Side-chain chemistry at a nanobody interface with a DUF1292 domain-containing protein

The target was a DUF1292 domain-containing protein from the Terrabacteria group, and the binder was a nanobody of 122 residues. The structures and the effects on binding described here are computed estimates from a structure prediction model, not laboratory measurements; whether any of these designs binds is unknown. Residues are numbered sequentially along each chain, so nanobody numbers may differ from antibody schemes.

Target sequence: MKVDTIVEMENGENFYIADETVQNGVKYYLANKVDENDEPTTDTKIFKETLDGNDIYLDVVKDESELNYLGAIFLANFSNDLEEEA

Starting nanobody sequence: QVQLQESGGGLVQAGGSLRLSCAASGNNFIINGAGWYRQAPGKERELVAGIFDPGITFYADSVKGRFTISRDNAKNTVYLQMNSLKPEDTAVYYCAVVVSSRSDPRASYFYWGQGTQVTVSS

This is the structural model for those sequences.
């Protein structure tokens, strides 16, 4: 997935890809659900990228320890990225 | 622009509780994520707790089991419930929010609060 794009999932839900990070060789995405009017919602998910040969799979991160670790990283990224742009 | 108003800080004895609030005001925004950071004298600012809805919460090891972050989307307010307070929890606490414009989901902003002092006496 590409940061700063809106992606449609197989279930028809749309997500804005707000950020990405690589941790221990694994790529993760922070995504905000967008409603049918392309307006942001408060629904947020973290996706984990899994490679299987040439195929790329995305799974929602649900493990509490993993969410705790990744959440802190993504929040810090917003702090750093936005301060640099100012 | 979005403005943040922190409240709930103060002086409390060890073992006590405080509830911090961070109310965001402004037009045409939603809160995507939020956090509480703290900074004690002579130390670097550190993350205490953070939240991305609906079920992504995260905490510093030093506060797990004692602090709870939550939010009320209807009020655009973020809370930090602090229980079993210790003298080492003494710091200025800062609210931080990640917001999106309702007009453009790609327009994201990060805002810091002004800070509220929490002092825990032994």
């Amino acid at each position: 997935m590409k940061v700063d794009t809106i992606v449609e999932m197989e279930n028809g839900e749309n997500f804005y890809i707000a950020d990405e990070t690589v941790q221990n060789g694994v790529k993760y995405y922070l995504a905000n659900k967008v409603d049918e009017n392309d307006e942001p919602t408060t629904d947020t998910k973290i996706f984990k990228e899994t490679l299987d040969g040439n195929d790329i799979y995305l799974d929602v991160v649900k493990d509490e320890s993993e969410l705790n670790y990744l959440g802190a990283i993504f929040l810090a990224n917003f702090s750093n990225d936005l301060e640099e742009e100012a | 622009q979005v403005q943040l108003q922190e409240s709930g800080g103060g002086l409390v004895q060890a073992g006590g509780s405080l509830r911090l609030s961070c109310a965001a005001s402004g037009n045409n925004f939603i809160i995507n994520g939020a956090g509480w950071y703290r900074q004690a004298p002579g130390k670097e600012r550190e993350l205490v707790a953070g939240i991305f809805d609906p079920g992504i919460t995260f905490y510093a090891d030093s506060v797990k089991g004692r602090f709870t972050i939550s939010r009320d989307n209807a009020k655009n307010t973020v809370y930090l419930q602090m229980n079993s307070l210790k003298p080492e929890d003494t710091a200025v606490y800062y609210c931080a929010v990640v917001v999106s414009s309702r007009s453009d989901p790609r327009a994201s902003y990060f805002y810091w609060g002004q800070g509220t002092q929490v002092t825990v006496s032994s």

In the starting model, the second binding loop (CDR2) lay over a largely hydrophobic surface. Binder Phe52 contacted target Leu30, Thr44, Gly71, Phe74, Leu75 and Phe78, while binder Phe58 covered Asn68, Gly71, Ala72 and Leu75. The first loop (CDR1) met the target's Pro40 to Thr42 turn through Ile30. The long third loop (CDR3) placed Phe110 against Phe78, Ser79 and Leu82, near a run of acidic residues, Glu83 to Glu85. Mutations were tried in turn, each on the best design so far, called the parent.

The first mutant was Ile30Ala + Asp53Glu + Phe58Ile. In the parent, Ile30 packed on target Pro40, Thr41 and Thr42, Asp53 paired backbone to backbone with Thr44, and Phe58 lay on the helix surface around Ala72. The binder's hold on the target was predicted to be much weaker. The model gave no reliable placement, so no new contacts can be read. Two of the changes shrank hydrophobic side chains, which may have cost contact area, but the three effects cannot be separated. The parent was kept.

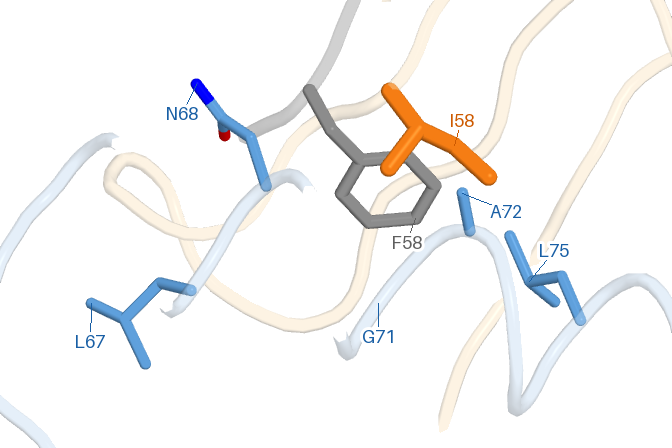
Phe58Ile, with the old side chain in gray, the new one in orange and target residues Leu67, Asn68, Gly71, Ala72 and Leu75 in blue. In every panel, a dashed line is a polar contact in that particular model; the description keeps to bonds found in a majority of the models.

The second mutant, Pro54Asp, changed a CDR2 residue that rested against target Asp43. Its grip on the target was predicted to be far looser than before. The interface could not be placed with confidence, and the contacts do not explain so large an effect from one residue at the edge of the site. The starting design remained the parent.

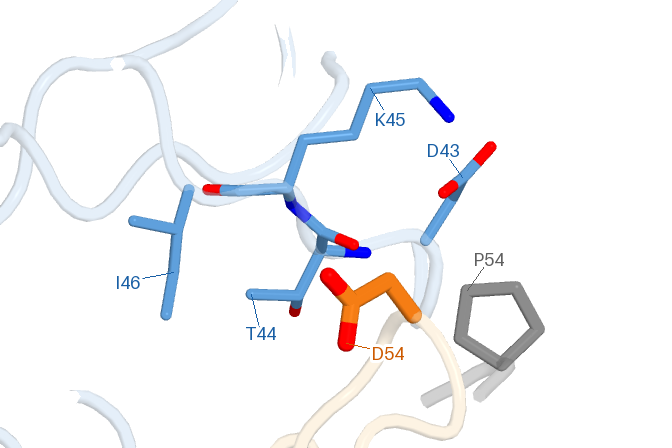
Pro54Asp, laid onto the earlier design's pose, with target residues Asp43, Thr44, Lys45 and Ile46.

Next came Ser100Thr + Ser101Arg, in CDR3. Ser100 packed on target Pro40, and Ser101 only skimmed the same residue. What the double mutant did to binding, relative to the parent, was predicted to be a large improvement. Thr100 kept the Pro40 contact, while Arg101 formed a salt bridge with target Glu85. Elsewhere, the unchanged binder Arg106 gained a salt bridge with target Asp4. Opposite charges probably helped, though the two mutations were not tested apart. This mutant became the new parent.

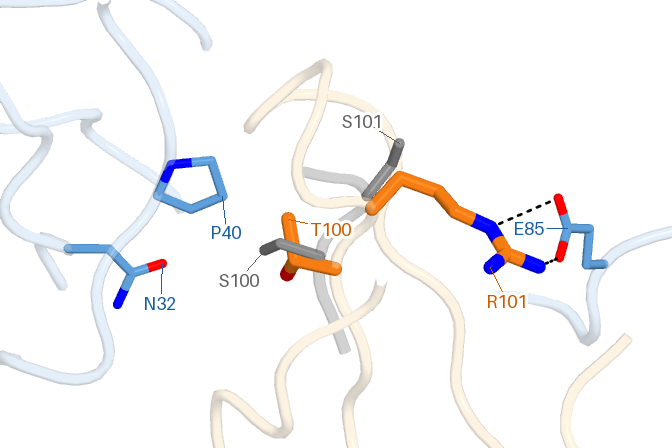
Ser100Thr and Ser101Arg, with target residues Asn32, Pro40 and Glu85.

The mutant Phe52Leu + Arg102Gln + Pro105Ala followed. Phe52 still filled its hydrophobic site, Arg102 lay loosely near target Glu39 and Pro40, and Pro105 now packed on Tyr16, Val34 and Pro40. The binder's hold on the target was predicted to be much weaker, with no dependable pose. Leucine and alanine are smaller than the residues they replaced, so lost packing is a reasonable suspicion, but no single mutation can be blamed. The parent stood.

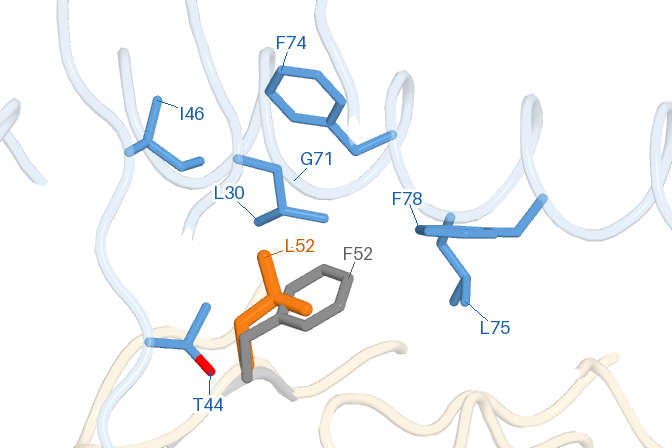
Phe52Leu, with target residues Leu30, Thr44, Ile46, Gly71, Phe74, Leu75 and Phe78.

In Ala34Gly + Asp53Gln + Tyr111Gly, the first position made only slight contact with target Leu75. Asp53 paired through its backbone with Thr44, and Tyr111 packed on Glu84 and hydrogen-bonded to the backbone of Glu85. The mutant's grip on the target was predicted to be far looser than before. Gln53 still reached Thr44, now through its side chain, but Gly111 had no steady contact, and the salt bridge between Arg101 and Glu85 disappeared. Glycine has no side chain to replace what tyrosine offered, which may be part of the loss. The parent was retained.

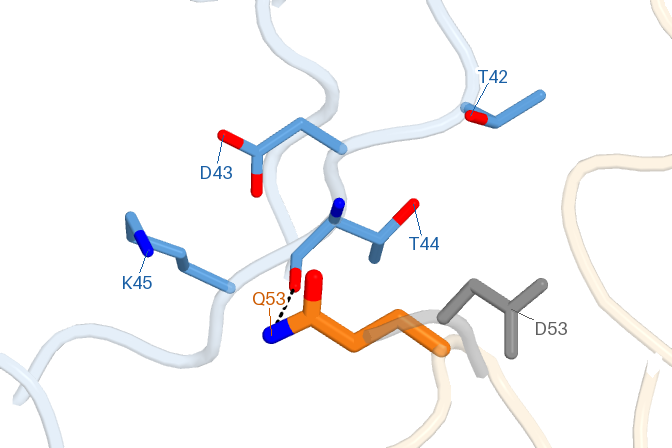
Asp53Gln, with target residues Thr42, Asp43, Thr44 and Lys45.

Phe110Trp was tested alone. Phe110 packed on target Phe78, Ser79 and Leu82, and its backbone paired with that of Glu83. What the mutant did to binding, relative to the parent, was predicted to be a large reduction. No confident interface emerged. Tryptophan is also aromatic but bulkier, so the site may lack room for it. The parent did not change.

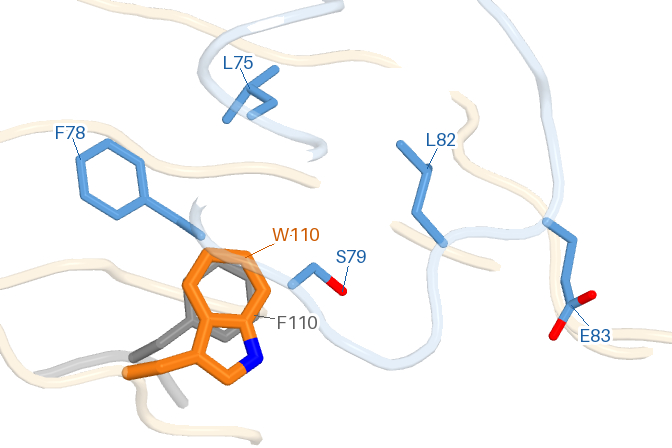
Phe110Trp, with target residues Leu75, Phe78, Ser79, Leu82 and Glu83.

The next mutant combined Pro54Val + Phe58Ala + Tyr109Leu. Pro54 touched target Asp43, Phe58 covered Asn68, Gly71, Ala72 and Leu75, and Tyr109 lay along Glu83, Glu84 and Glu85. The binder's hold on the target was predicted to be much weaker, and its position was uncertain. Alanine is far smaller than phenylalanine, so position 58 probably lost packing, though the other two changes may have contributed. The mutant was set aside.

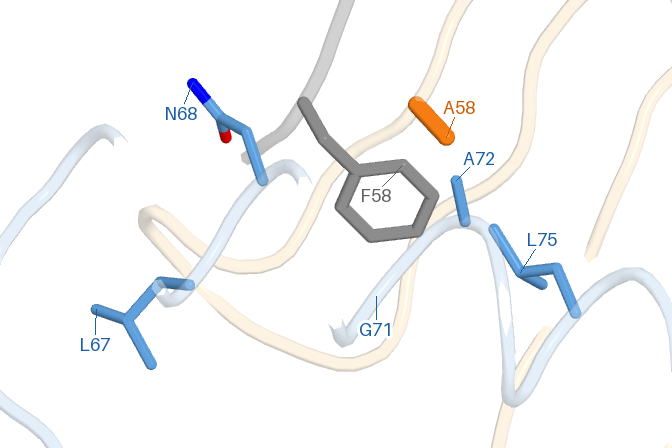
Phe58Ala, with target residues Leu67, Asn68, Gly71, Ala72 and Leu75.

Phe52Ile + Pro105Val + Phe110Tyr altered three packing positions: Phe52 in its hydrophobic site, Pro105 against target Tyr16, Val34 and Pro40, and Phe110 against Phe78, Ser79 and Leu82. The mutant's grip on the target was predicted to be far looser than before. Again the model settled on no clear arrangement. Isoleucine lacks the aromatic ring of phenylalanine, a likely handicap at position 52, but the blame cannot be divided. The parent carried on.

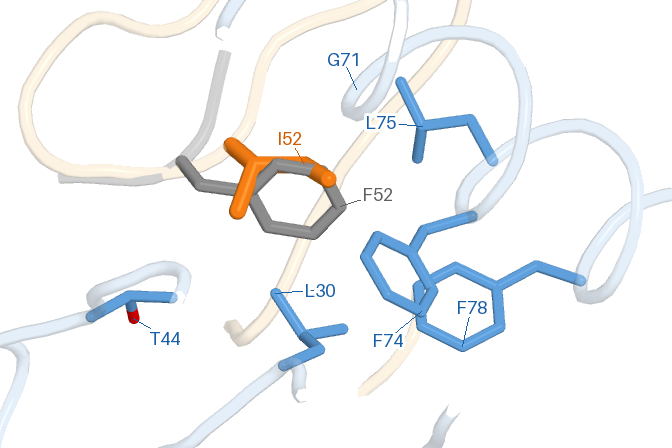
Phe52Ile, with target residues Leu30, Thr44, Gly71, Phe74, Leu75 and Phe78.

Gly50Ala added a single methyl group in CDR2, where Gly50 came only marginally near target Leu75. What the mutant did to binding, relative to the parent, was predicted to be a large reduction. No trustworthy pose was available to show why. Crowding by the added methyl is possible, but the contacts do not establish it. Glycine stayed at position 50.

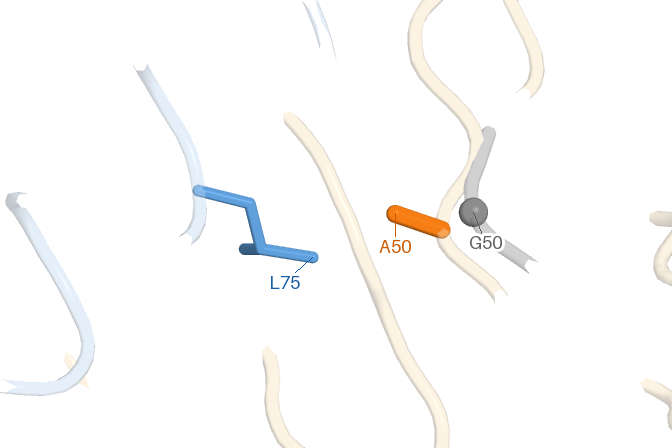
Gly50Ala, with target residue Leu75.

Phe52Tyr isolated a small change, the addition of a hydroxyl to the ring that packed on target Leu30, Thr44, Gly71, Phe74, Leu75 and Phe78. The binder's hold on the target was predicted to be much weaker. Tyr52 gained a hydrogen bond to the backbone of Leu75 but lost its packing on Phe74 and Phe78, and binder Ile56 lost target Ile46. A polar group probably suits this hydrophobic site poorly, even with a new hydrogen bond. Phe52 was kept.

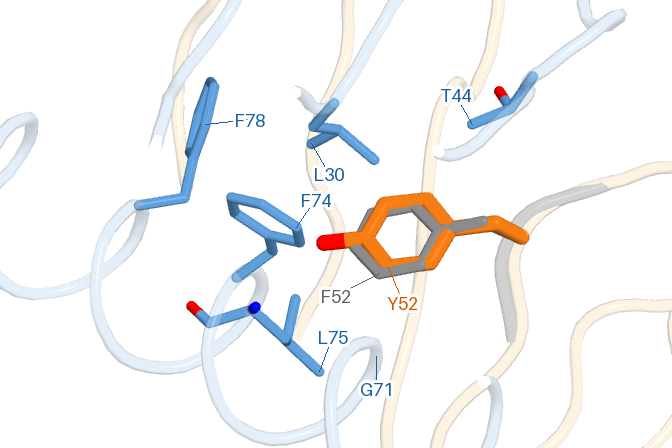
Phe52Tyr, with target residues Leu30, Thr44, Gly71, Phe74, Leu75 and Phe78.

Val98Ala + Arg102Trp changed two CDR3 residues. Val98 packed on target Phe78, and Arg102 hovered near Glu39 and Pro40. The mutant's grip on the target was predicted to be far looser than before. Ala98 still met Phe78, and Trp102 made no firmer contact than arginine had. Losses appeared elsewhere, including Thr100 on Pro40 and the Arg101 salt bridge with Glu85. The smaller alanine may have weakened packing, but the pair leaves the cause open. The parent was unchanged.

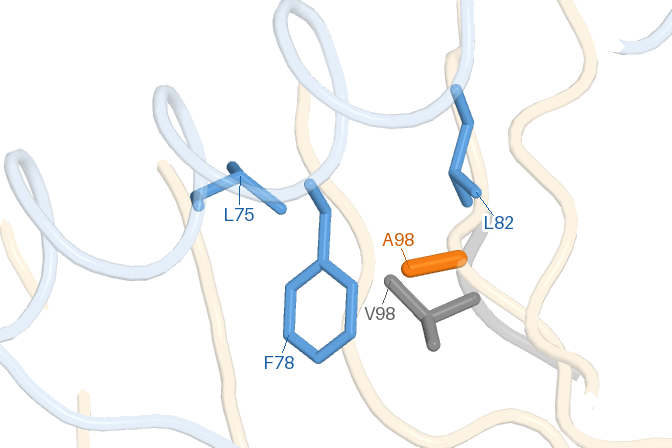
Val98Ala, with target residues Leu75, Phe78 and Leu82.

Tyr111Phe removed only a hydroxyl. Tyr111 had packed on target Glu84 and hydrogen-bonded to the backbone of Glu85. What the mutant did to binding, relative to the parent, was predicted to be a clear reduction, though not a large one. Phe111 packed on Glu85 without the hydrogen bond, and Arg101 lost its salt bridge with the same glutamate. Losing a polar group beside acidic residues is a plausible cause. Tyrosine was retained.

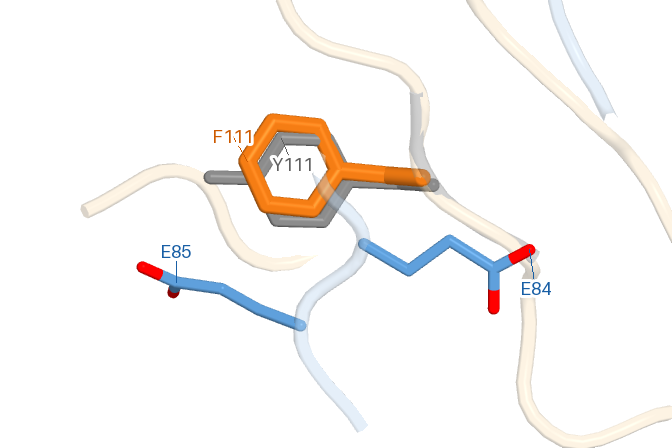
Tyr111Phe, with target residues Glu84 and Glu85.

Ser103Gly altered a CDR3 residue with no steady contact to the target. The binder's hold on the target was predicted to be stronger, by a clear but not large margin. The backbone of Gly103 now hydrogen-bonded to target Glu39. Removing the small side chain may have let the loop approach more closely. This mutant became the parent.

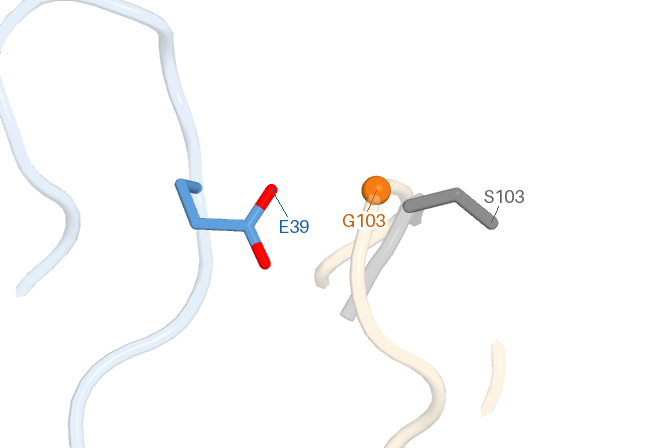
Ser103Gly, with target residue Glu39.

Asp104Ile + Tyr109Arg + Phe110Thr came next. Asp104 lay at the margin near target Pro40, Tyr109 packed on Glu83, Glu84 and Glu85, and Phe110 kept its packing and its backbone pairing with Glu83. The mutant's grip on the target was predicted to be far looser than before. Thr110 hydrogen-bonded to the backbone of Phe78 but no longer packed on Ser79 or paired with Glu83. Arg109 held no steady contact, despite the acidic surroundings. Threonine's smaller, non-aromatic side chain probably packed less well, though the three changes remain entangled. The parent was kept.

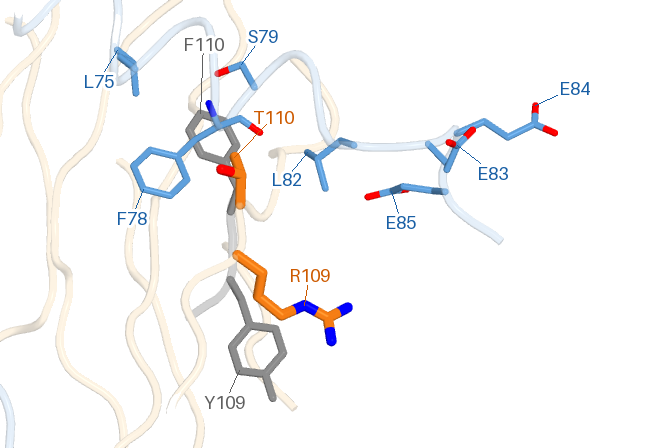
Phe110Thr and Tyr109Arg, with target residues Leu75, Phe78, Ser79, Leu82, Glu83, Glu84 and Glu85.

Pro54Asp + Gly55Asp + Ser108Arg returned to position 54. Pro54 touched target Asp43, Gly55 lay at the fringe near Leu67, and Ser108 barely reached Leu82. What the mutant did to binding, relative to the parent, was predicted to be a clear improvement. Arg108 packed on target Tyr16 and Leu82 and hydrogen-bonded to target Asn32. Asp54 had no steady contact, and Asp55 remained at the fringe. The longer, polar arginine offers a plausible reason, but it was not tested alone. Pro54Asp had fared badly by itself in the starting design, so its effect may depend on its companions or on the changed parent. All three mutations were carried forward.

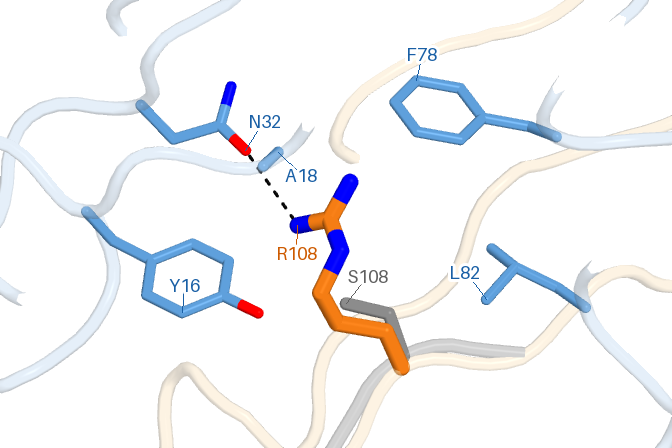
Ser108Arg, with target residues Tyr16, Ala18, Asn32, Phe78 and Leu82.

The last mutant was Phe52Thr + Ile56Gln + Arg102Ser. Phe52 filled its usual site and also hydrogen-bonded through its backbone to target Thr44. Ile56 packed on Thr44, Lys45, Ile46 and Leu67, while Arg102 stayed loosely near Glu39 and Pro40. The binder's hold on the target was predicted to be much weaker, with no settled pose. Smaller or more polar side chains probably suited the hydrophobic surface less well, but the shares of the loss are unknown. The parent stood.

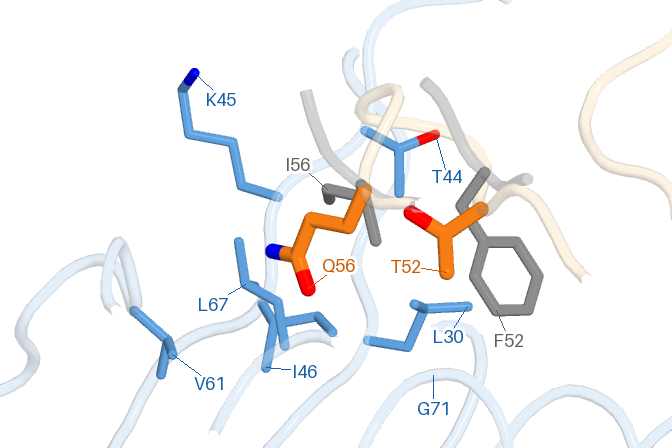
Phe52Thr and Ile56Gln, laid onto the earlier design's pose, with target residues Leu30, Thr44, Lys45, Ile46, Val61, Leu67 and Gly71.

The best design overall was therefore the Pro54Asp + Gly55Asp + Ser108Arg mutant, which also carried Ser100Thr, Ser101Arg and Ser103Gly. Its binding was predicted to be far better than that of the starting design.

Final nanobody sequence: QVQLQESGGGLVQAGGSLRLSCAASGNNFIINGAGWYRQAPGKERELVAGIFDDDITFYADSVKGRFTISRDNAKNTVYLQMNSLKPEDTAVYYCAVVVTRRGDPRARYFYWGQGTQVTVSS

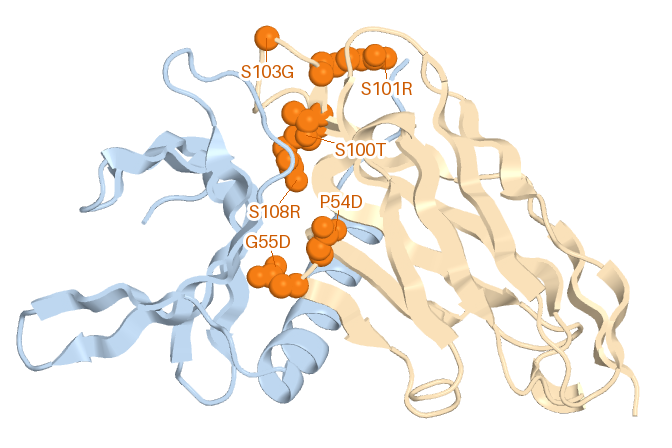
The whole final complex, with the target in pale blue, the binder in pale orange and the side chains that differ from the start as orange spheres.

The predictions favor a binder that covers this target's hydrophobic surface with well-fitted side chains and meets its acidic edges with suitable polar ones. Binder position 52 called for phenylalanine: tyrosine failed alone, and leucine, isoleucine and threonine failed in company. Position 110 also favored phenylalanine, since tryptophan failed alone and tyrosine and threonine failed within combinations. Phe58 and Ile56 appear to want hydrophobic bulk, but their replacements were never tested singly. At position 111, tyrosine was favored over phenylalanine, consistent with a useful polar contact near Glu85.

Arginine at 101, facing Glu85, and at 108, near Tyr16, Asn32 and Leu82, accompanied predicted gains, as did the unchanged Arg106 beside Asp4. Positive charge was no guarantee, however, because Arg109 found no steady partner among the glutamates. Glycine was favored at 103 over serine and at 50 over alanine. The predictions advise against trimming or adding polarity to the central hydrophobic contacts, and against enlarging Phe110 or Gly50. Position 54 supports no simple rule, since aspartate there was predicted to be harmful alone yet was part of the best design.